Researcher: The most distinctive feature of this site is a loop tryptophan. It belongs to the target, the Lipoprotein SmpA/OmlA domain-containing protein from Roseateles, and the binder is a nanobody. Both chains are numbered sequentially.
Target sequence: MSARRTRGPVSRRQLLLGLAALAAGCAMTPAIRHDQLSLLSKGQTPAQVQALLGLPPLAQRSLTVEGRTLELHRYVLMTGSQPEVYVLAYEWGRLLYWGSIPEFKRQADPDLVRAITMMVGV
Starting nanobody: EVQLVESGGGLVQTGDSLRLSCAASGSSIPPSSMAWFRQAPGKQRELVARVTNKLRTAYADFAKVRFTISRDTAKQTVYLQMSSLRPEDTAVYYCAVQVLGRDYWGQGTQVTVSS

Structure prediction before any mutation:
Amino acid sequence: MSARRTRGPVSRRQLLLGLAALAAGCAMTPAIRHDQLSLLSKGQTPAQVQALLGLPPLAQRSLTVEGRTLELHRYVLMTGSQPEVYVLAYEWGRLLYWGSIPEFKRQADPDLVRAITMMVGV
Amino acid sequence: EVQLVESGGGLVQTGDSLRLSCAASGSSIPPSSMAWFRQAPGKQRELVARVTNKLRTAYADFAKVRFTISRDTAKQTVYLQMSSLRPEDTAVYYCAVQVLGRDYWGQGTQVTVSS
Repeated sequence: MSARRTRGPVSRRQLLLGLAALAAGCAMTPAIRHDQLSLLSKGQTPAQVQALLGLPPLAQRSLTVEGRTLELHRYVLMTGSQPEVYVLAYEWGRLLYWGSIPEFKRQADPDLVRAITMMVGV
Repeated sequence: EVQLVESGGGLVQTGDSLRLSCAASGSSIPPSSMAWFRQAPGKQRELVARVTNKLRTAYADFAKVRFTISRDTAKQTVYLQMSSLRPEDTAVYYCAVQVLGRDYWGQGTQVTVSS
């Protein structure tokens, strides 16, 4: 069975879903605003952060580094029209640090530096 | 299933010392990290100290001078030695451990420091 047998003309329903997906796609690129960063503080739970920011993270990753288990939550931060990857790190279910990828790599805590390196790539 | 049993809490006077103990059981995998947290009424639970399986420690600022965390890997037990206790140290103290990337919490032990 080849995919060509299922490639008939695009139906009106598929076009409408495609248009809705484009509109929903704009709504499905959720981002935090720069002014919301002031709402964050150390010790907040992921549920508290999600309530404050008004959206869930785009991705989550749990990593164990040097005997510490860190949970990294990825967001998009909008500064004006410029999107940037923004990461919140939790330990013991409590917010420990937040920043852009470059900010994490400059972090004095070597475990955070190692964690972000593992999250970004091999 | 991981089970945590805290002990050593109680009512003490300002300036006294206490030693908290927490034994972890129910897992053949030793915890990667063990910690003490505390929560006073109406406040958020906060880290007091933690120690990893590589014996690396970290302390909250209020605990750095007066408290010492240690662990006995053979017994899978974590201790918190608290000295020079103050009324503001009054809280429920919770043991916590990490096993295979999951957090497990004890039921807590009450520490009350009177004037």
That tryptophan is W92. What surrounds it in the starting design?

Modeller: Binder residues S33 and A35 from CDR1, F37 from the framework, and A96, Q98 and D103 from CDR3 all rest against it. Around that centre, the side chain of S32 hydrogen-bonds to the backbone of target G67, and Q98 does the same to T69. In CDR2, R50 forms a salt bridge with target E91 while lying close to the like-charged R68; K54 pairs with E66 and R56 with D111. No measurement backs any of this: structures and affinity outcomes alike are computed.

Researcher: S33 touches W92 directly. What does the S33Y mutation do?

Modeller: S33Y is predicted to bind much worse, so the starting design remains the incumbent. Serine is small and sits against W92; tyrosine is far bulkier, and the likely problem is lack of room. The model gives no reliable placement for the variant, so its new contacts can't be read.

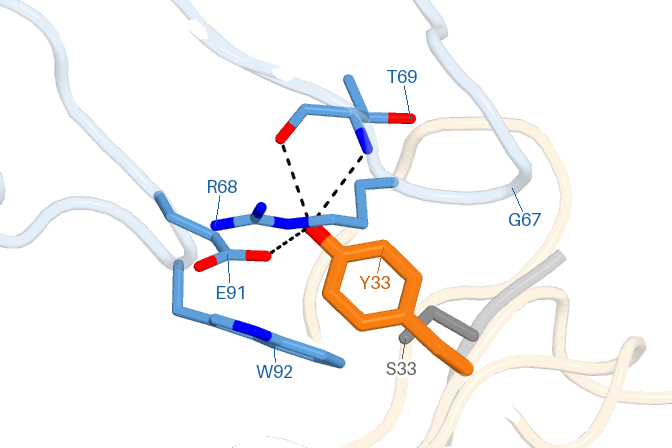
S33Y on the binder, with the old side chain in gray, the new one in orange and target residues G67, R68, T69, E91 and W92 in blue. Here and below, any dashes link polar atoms that lie close in one sampled model; a bond that most other predictions lack is treated as absent in the text.

Researcher: Next door is S32, which holds the backbone of G67. How does S32D fare?

Modeller: S32D is predicted to bind worse, and the incumbent stands. The mutation replaces a small hydroxyl with a negative charge, but the variant's pose is too uncertain to show what becomes of the hydrogen bond to G67. The contacts leave the result unexplained.

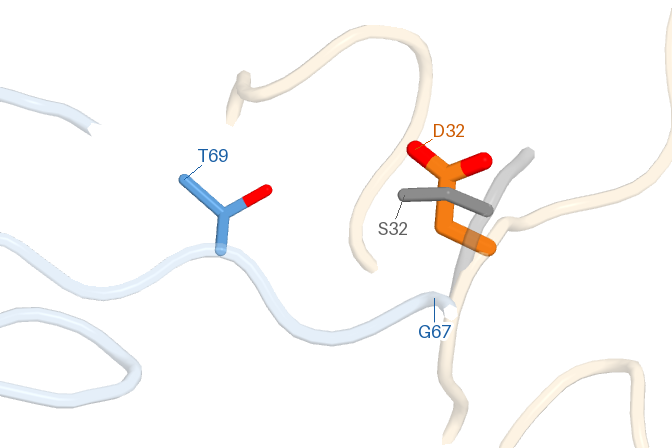
S32D on the binder, beside target residues G67 and T69.

Researcher: Now three together: A35F in CDR1, N53F in CDR2 and G101D in CDR3.

Modeller: This variant is expected to reduce affinity strongly, and nothing is carried forward. In the incumbent, A35 lies on W92, N53 only grazes G67, and G101 makes slight contact with S62 and T69. Phenylalanine at 35 may be too large for a spot filled by alanine, but no dependable pose emerges and the three effects can't be separated.

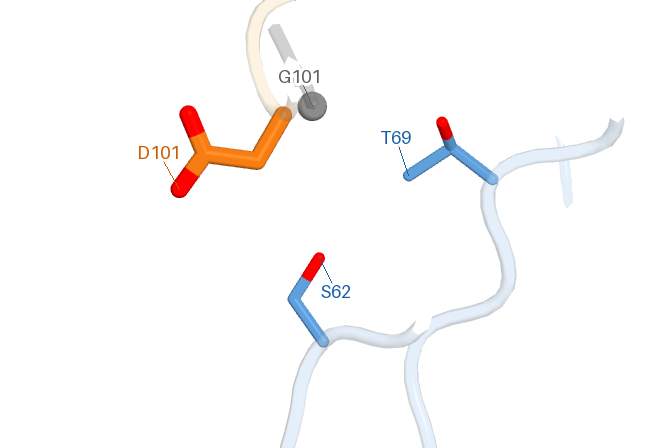
G101D laid onto the earlier design's pose, near target residues S62 and T69.

Researcher: What about N53Q with A96Y and V97M, the last two in CDR3?

Modeller: The combination is predicted to bind much worse; the incumbent is unchanged. A96 is a small residue against W92, and V97 brushes the same tryptophan. Crowding from tyrosine at 96 is a plausible cause, though the modelled pose is untrustworthy and the blame could be shared.

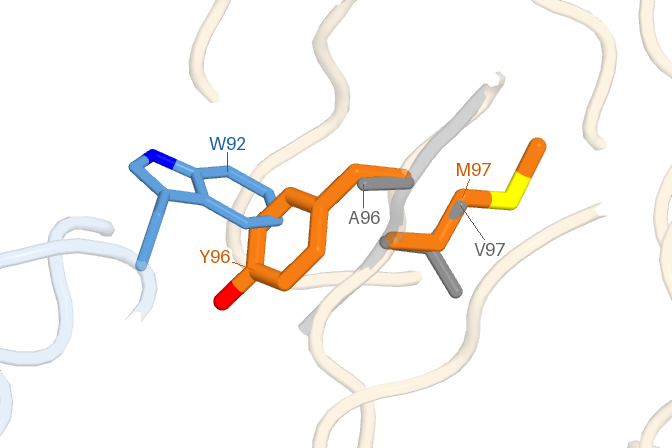
A96Y and V97M laid onto the earlier design's pose, around target residue W92.

Researcher: And S32D plus S33D plus T52G?

Modeller: Worse binding is predicted, so the incumbent holds. S32 and T52 both contact G67, while S33 meets W92. S33D sets a charged group where the neighbour is a large aromatic ring, which probably suits it poorly. Without a firm pose, the shares of the three mutations stay unknown.

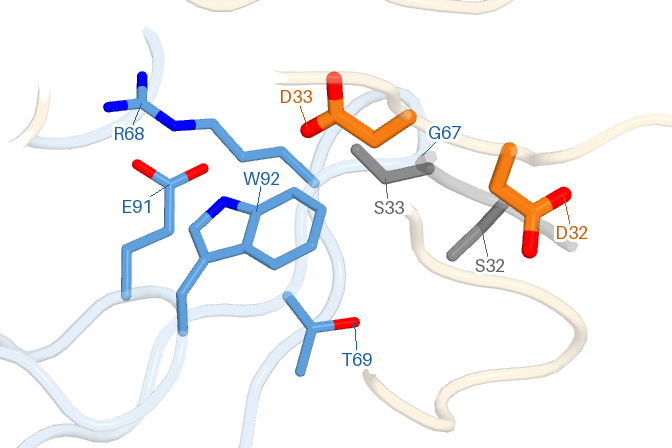
S33D and S32D on the binder, with target residues G67, R68, T69, E91 and W92.

Researcher: Try T52I, V97F and D103G in one variant.

Modeller: It is expected to reduce affinity, leaving the incumbent in place. D103 lies against W92, and glycine has no side chain to do that, so lost contact there may contribute. T52I and V97F add bulk beside G67 and W92 respectively, but the model can't place the variant with confidence, and no single mutation can be blamed.

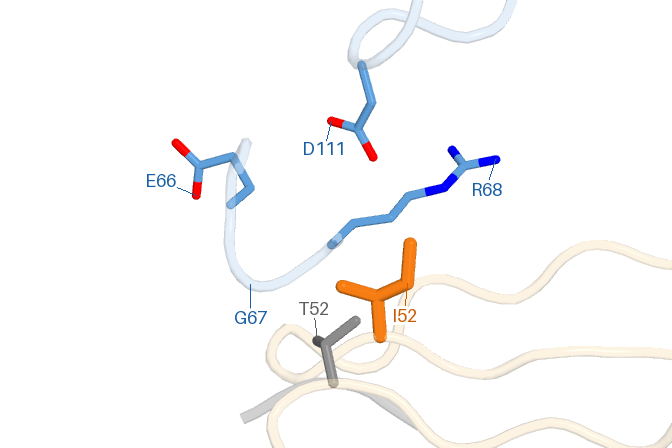
T52I on the binder, near target residues E66, G67, R68 and D111.

Researcher: Next, S33A, N53F and Q98N together.

Modeller: This one is predicted to bind better and becomes the incumbent, carrying all three mutations. A33 still rests on W92. F53 now lies against G67, where N53 only grazed it. N98 hydrogen-bonds to T69 but gives up the contacts Q98 had with T69 and W92. Elsewhere, binder F37 reaches target R94, and binder Q44 meets target G43 and Q44, while T52 loses G67. The larger hydrophobic surface at 53 may help, but the gain belongs to the set.

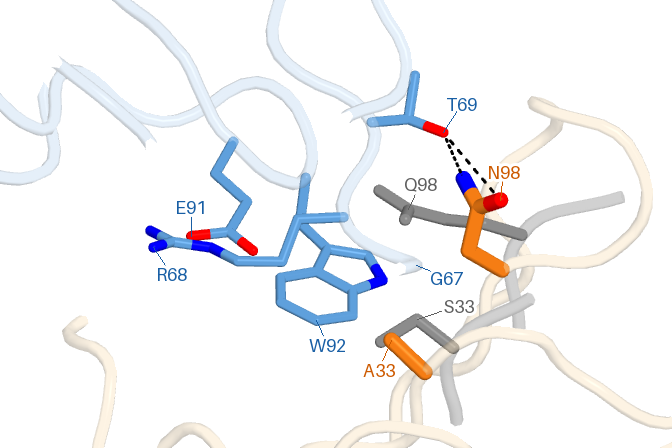
Q98N and S33A on the binder, with target residues G67, R68, T69, E91 and W92.

Researcher: K54 forms a salt bridge with E66. What happens with K54N?

Modeller: K54N is predicted to bind better, and it joins the incumbent. That is surprising from the contacts alone, since the salt bridge disappears and N54 scarcely meets E66. One possible reason is that nearby R56 already supplies positive charge there: in the new incumbent it pairs with both E66 and D111.

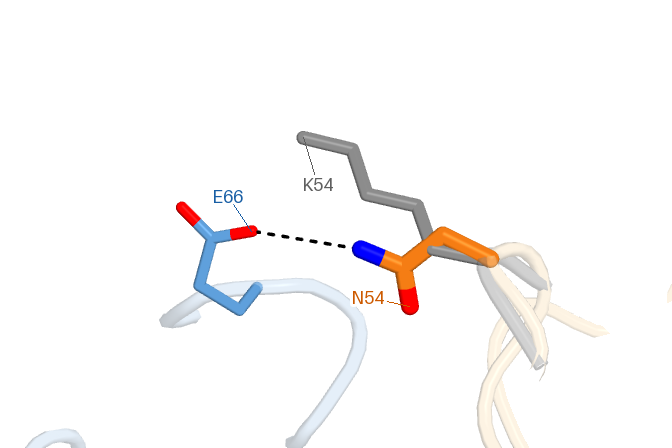
K54N on the binder, facing target residue E66.

Researcher: Then R56 itself: R56K, with A96W and G101S.

Modeller: Affinity is expected to fall sharply, so none of these is kept. Lysine preserves the charge at 56, which makes tryptophan at 96 a natural suspect: it is much larger than the alanine that sits on W92. That remains an inference, as the pose is unreliable and the mutations come as a group.

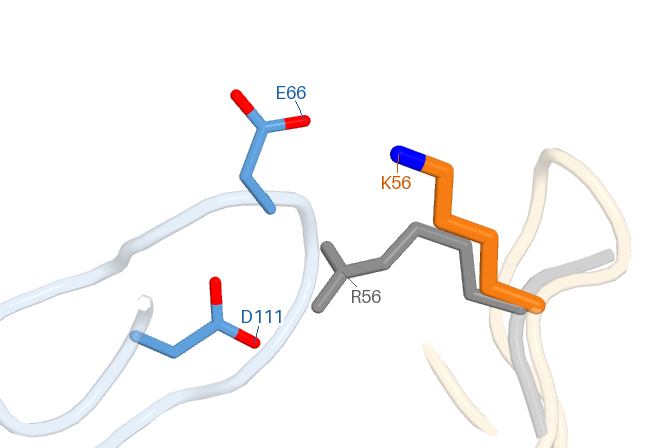
R56K laid onto the earlier design's pose, near target residues E66 and D111.

Researcher: Does A33S, which restores the original serine, change anything?

Modeller: It is predicted to bind worse, and A33 stays in the incumbent. This is a clean comparison of one position. S33 keeps its contact with W92 and even gains a side-chain hydrogen bond to the backbone of G67, while binder Q44 loses target G43. A likely reading is that a nonpolar methyl suits the tryptophan better than a hydroxyl does, and that the extra hydrogen bond doesn't make up for it.

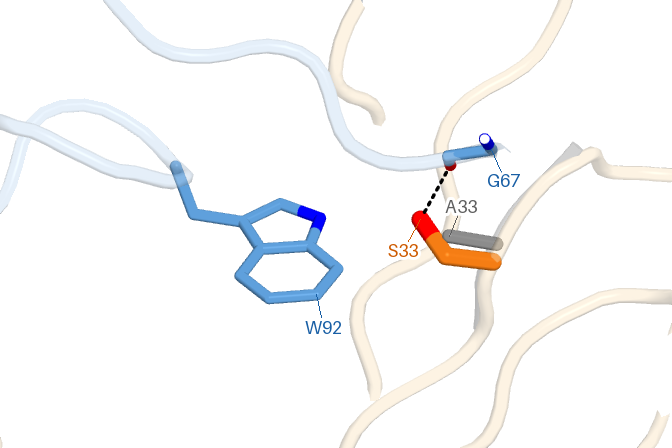
A33S on the binder, with target residues G67 and W92.

Researcher: Now M34R, R50H and R56W.

Modeller: Much worse binding is predicted, and the incumbent survives. R50 pairs with E91 and lies along R68 and W92; R56 pairs with E66 and D111. Replacing both arginines probably weakens the match to those acidic residues. M34, which only skims W92, also changes, and no confident pose separates the three.

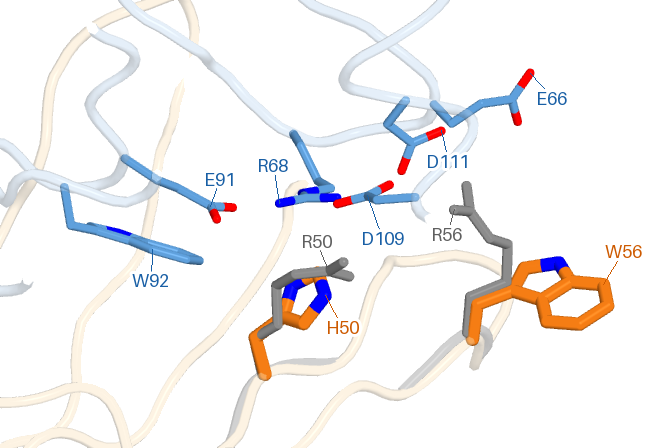
R50H and R56W laid onto the earlier design's pose, among target residues E66, R68, E91, W92, D109 and D111.

Researcher: Take R50 alone, then: R50Y.

Modeller: R50Y by itself is expected to reduce affinity greatly, so the arginine stays. Tyrosine carries no positive charge to pair with E91, which is the likeliest reason. The variant's own contacts are too uncertain to add more.

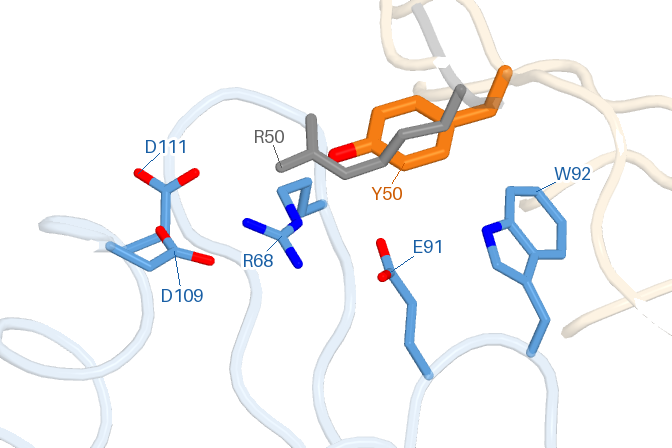
R50Y on the binder, with target residues R68, E91, W92, D109 and D111.

Researcher: What if the charge is kept, as R50K, alongside N98Y and D103Q?

Modeller: The variant is still predicted to bind far worse, and the incumbent doesn't move. Lysine keeps the positive charge, so charge alone may not be enough at 50. But N98, which hydrogen-bonds to T69, and D103, which touches W92, change as well, and the pose can't be trusted to assign the loss.

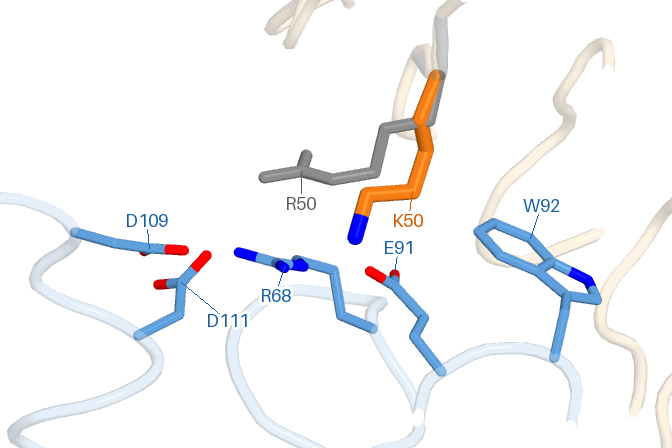
R50K laid onto the earlier design's pose, with target residues R68, E91, W92, D109 and D111.

Researcher: Next come S32N, F53Y and G101A.

Modeller: Worse binding is predicted; the incumbent keeps S32, F53 and G101. N32 loses the hydrogen bond to G67 and hardly meets that residue any more, a possible source of the drop. Y53 still lies on G67, and A101 makes only glancing contact with T64 and T69. The three aren't tested apart.

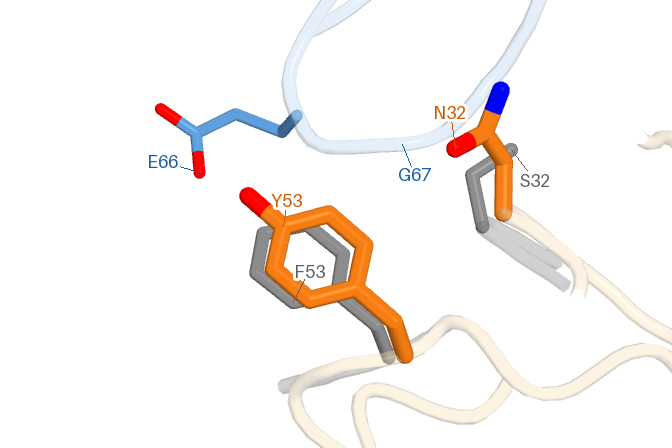
S32N and F53Y on the binder, near target residues E66 and G67.

Researcher: S32D returns, this time with A58G and Y104R.

Modeller: Now the prediction is better binding, and all three mutations enter the incumbent. D32 gives up the hydrogen bond to G67 but stays against it. Positions 58 and 104 have no steady target contact before or after. Elsewhere, R50 lies more fully on E91 and N98 regains W92. S32D alone is predicted to be harmful in the starting design, so either the changed background or its partners matter; the contacts don't say which.

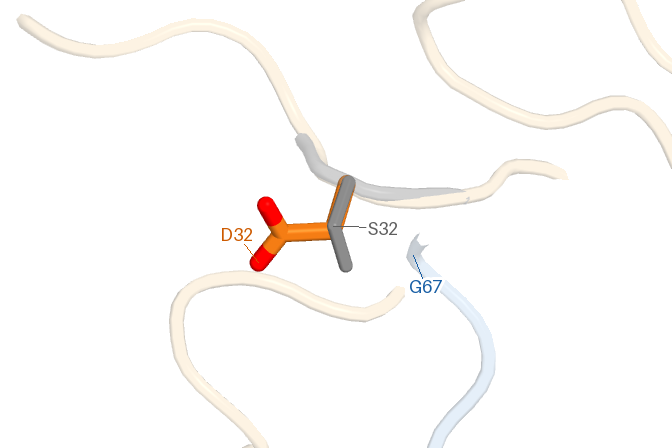
S32D on the binder, beside target residue G67.

Researcher: And D32S, R50Y and N54G on top of that?

Modeller: The variant is predicted to bind much worse, so the incumbent is retained. Y50 hydrogen-bonds to R68 and still touches W92, but the salt bridge with E91 is gone, which again fits a need for positive charge. S32 barely reaches G67, and G54 has no steady contact. R56 gains a hydrogen bond to the backbone of E66, yet F53 loses G67, N98 loses W92, and V97 loses its backbone hydrogen bond to W92.

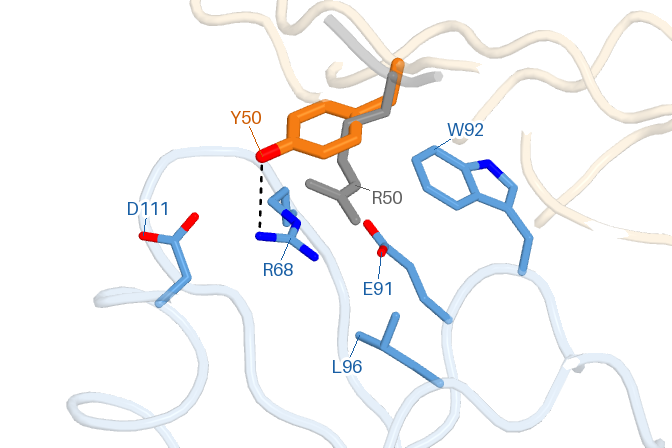
R50Y on the binder, with target residues R68, E91, W92, L96 and D111.

Researcher: Which design stands as the overall best?

Modeller: The one carrying S32D, S33A, N53F, K54N, A58G, Q98N and Y104R. It is predicted to bind far better than the starting design, with moderate confidence in its interface.
Final sequence: EVQLVESGGGLVQTGDSLRLSCAASGSSIPPDAMAWFRQAPGKQRELVARVTFNLRTGYADFAKVRFTISRDTAKQTVYLQMSSLRPEDTAVYYCAVNVLGRDRWGQGTQVTVSS

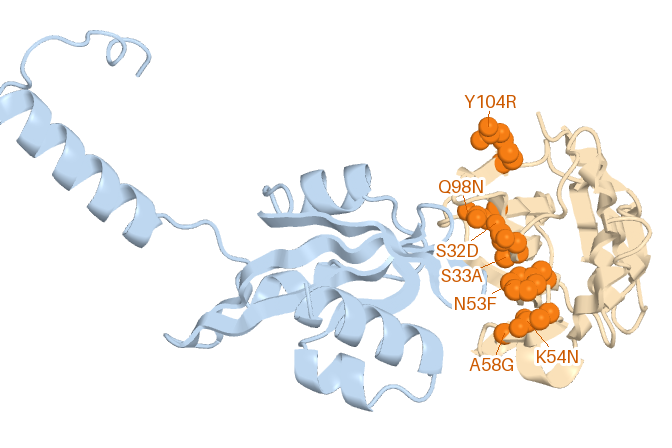
The whole final complex, with the target in pale blue, the binder in pale orange and the side chains that differ from the start as orange spheres.

Researcher: So what does this target want from a binder?

Modeller: The predictions favor a snug, mostly nonpolar surface around W92. Position 33 wants alanine: serine is worse in a direct comparison, and tyrosine fares badly. Alanine also serves at 35 and 96, where larger aromatics appear only in losing combinations.

Position 50 wants arginine, facing E91. Tyrosine alone is strongly disfavored; histidine and lysine also lose, though in company. Keeping R56 near E66 and D111 looks prudent, but its replacements are never tested alone. At 54, asparagine is favored over lysine, so an added salt bridge isn't automatically a gain.

Phenylalanine at 53, against G67, and asparagine at 98, bonded to T69, belong to the best design, but their separate worth is unproven. So is that of aspartate at 32, whose predicted effect depends on its setting. D103 is best left alone for now, since both variants that replace it lose. Above all, avoid bulk or charge against W92 at position 33, and avoid giving up the arginine at 50.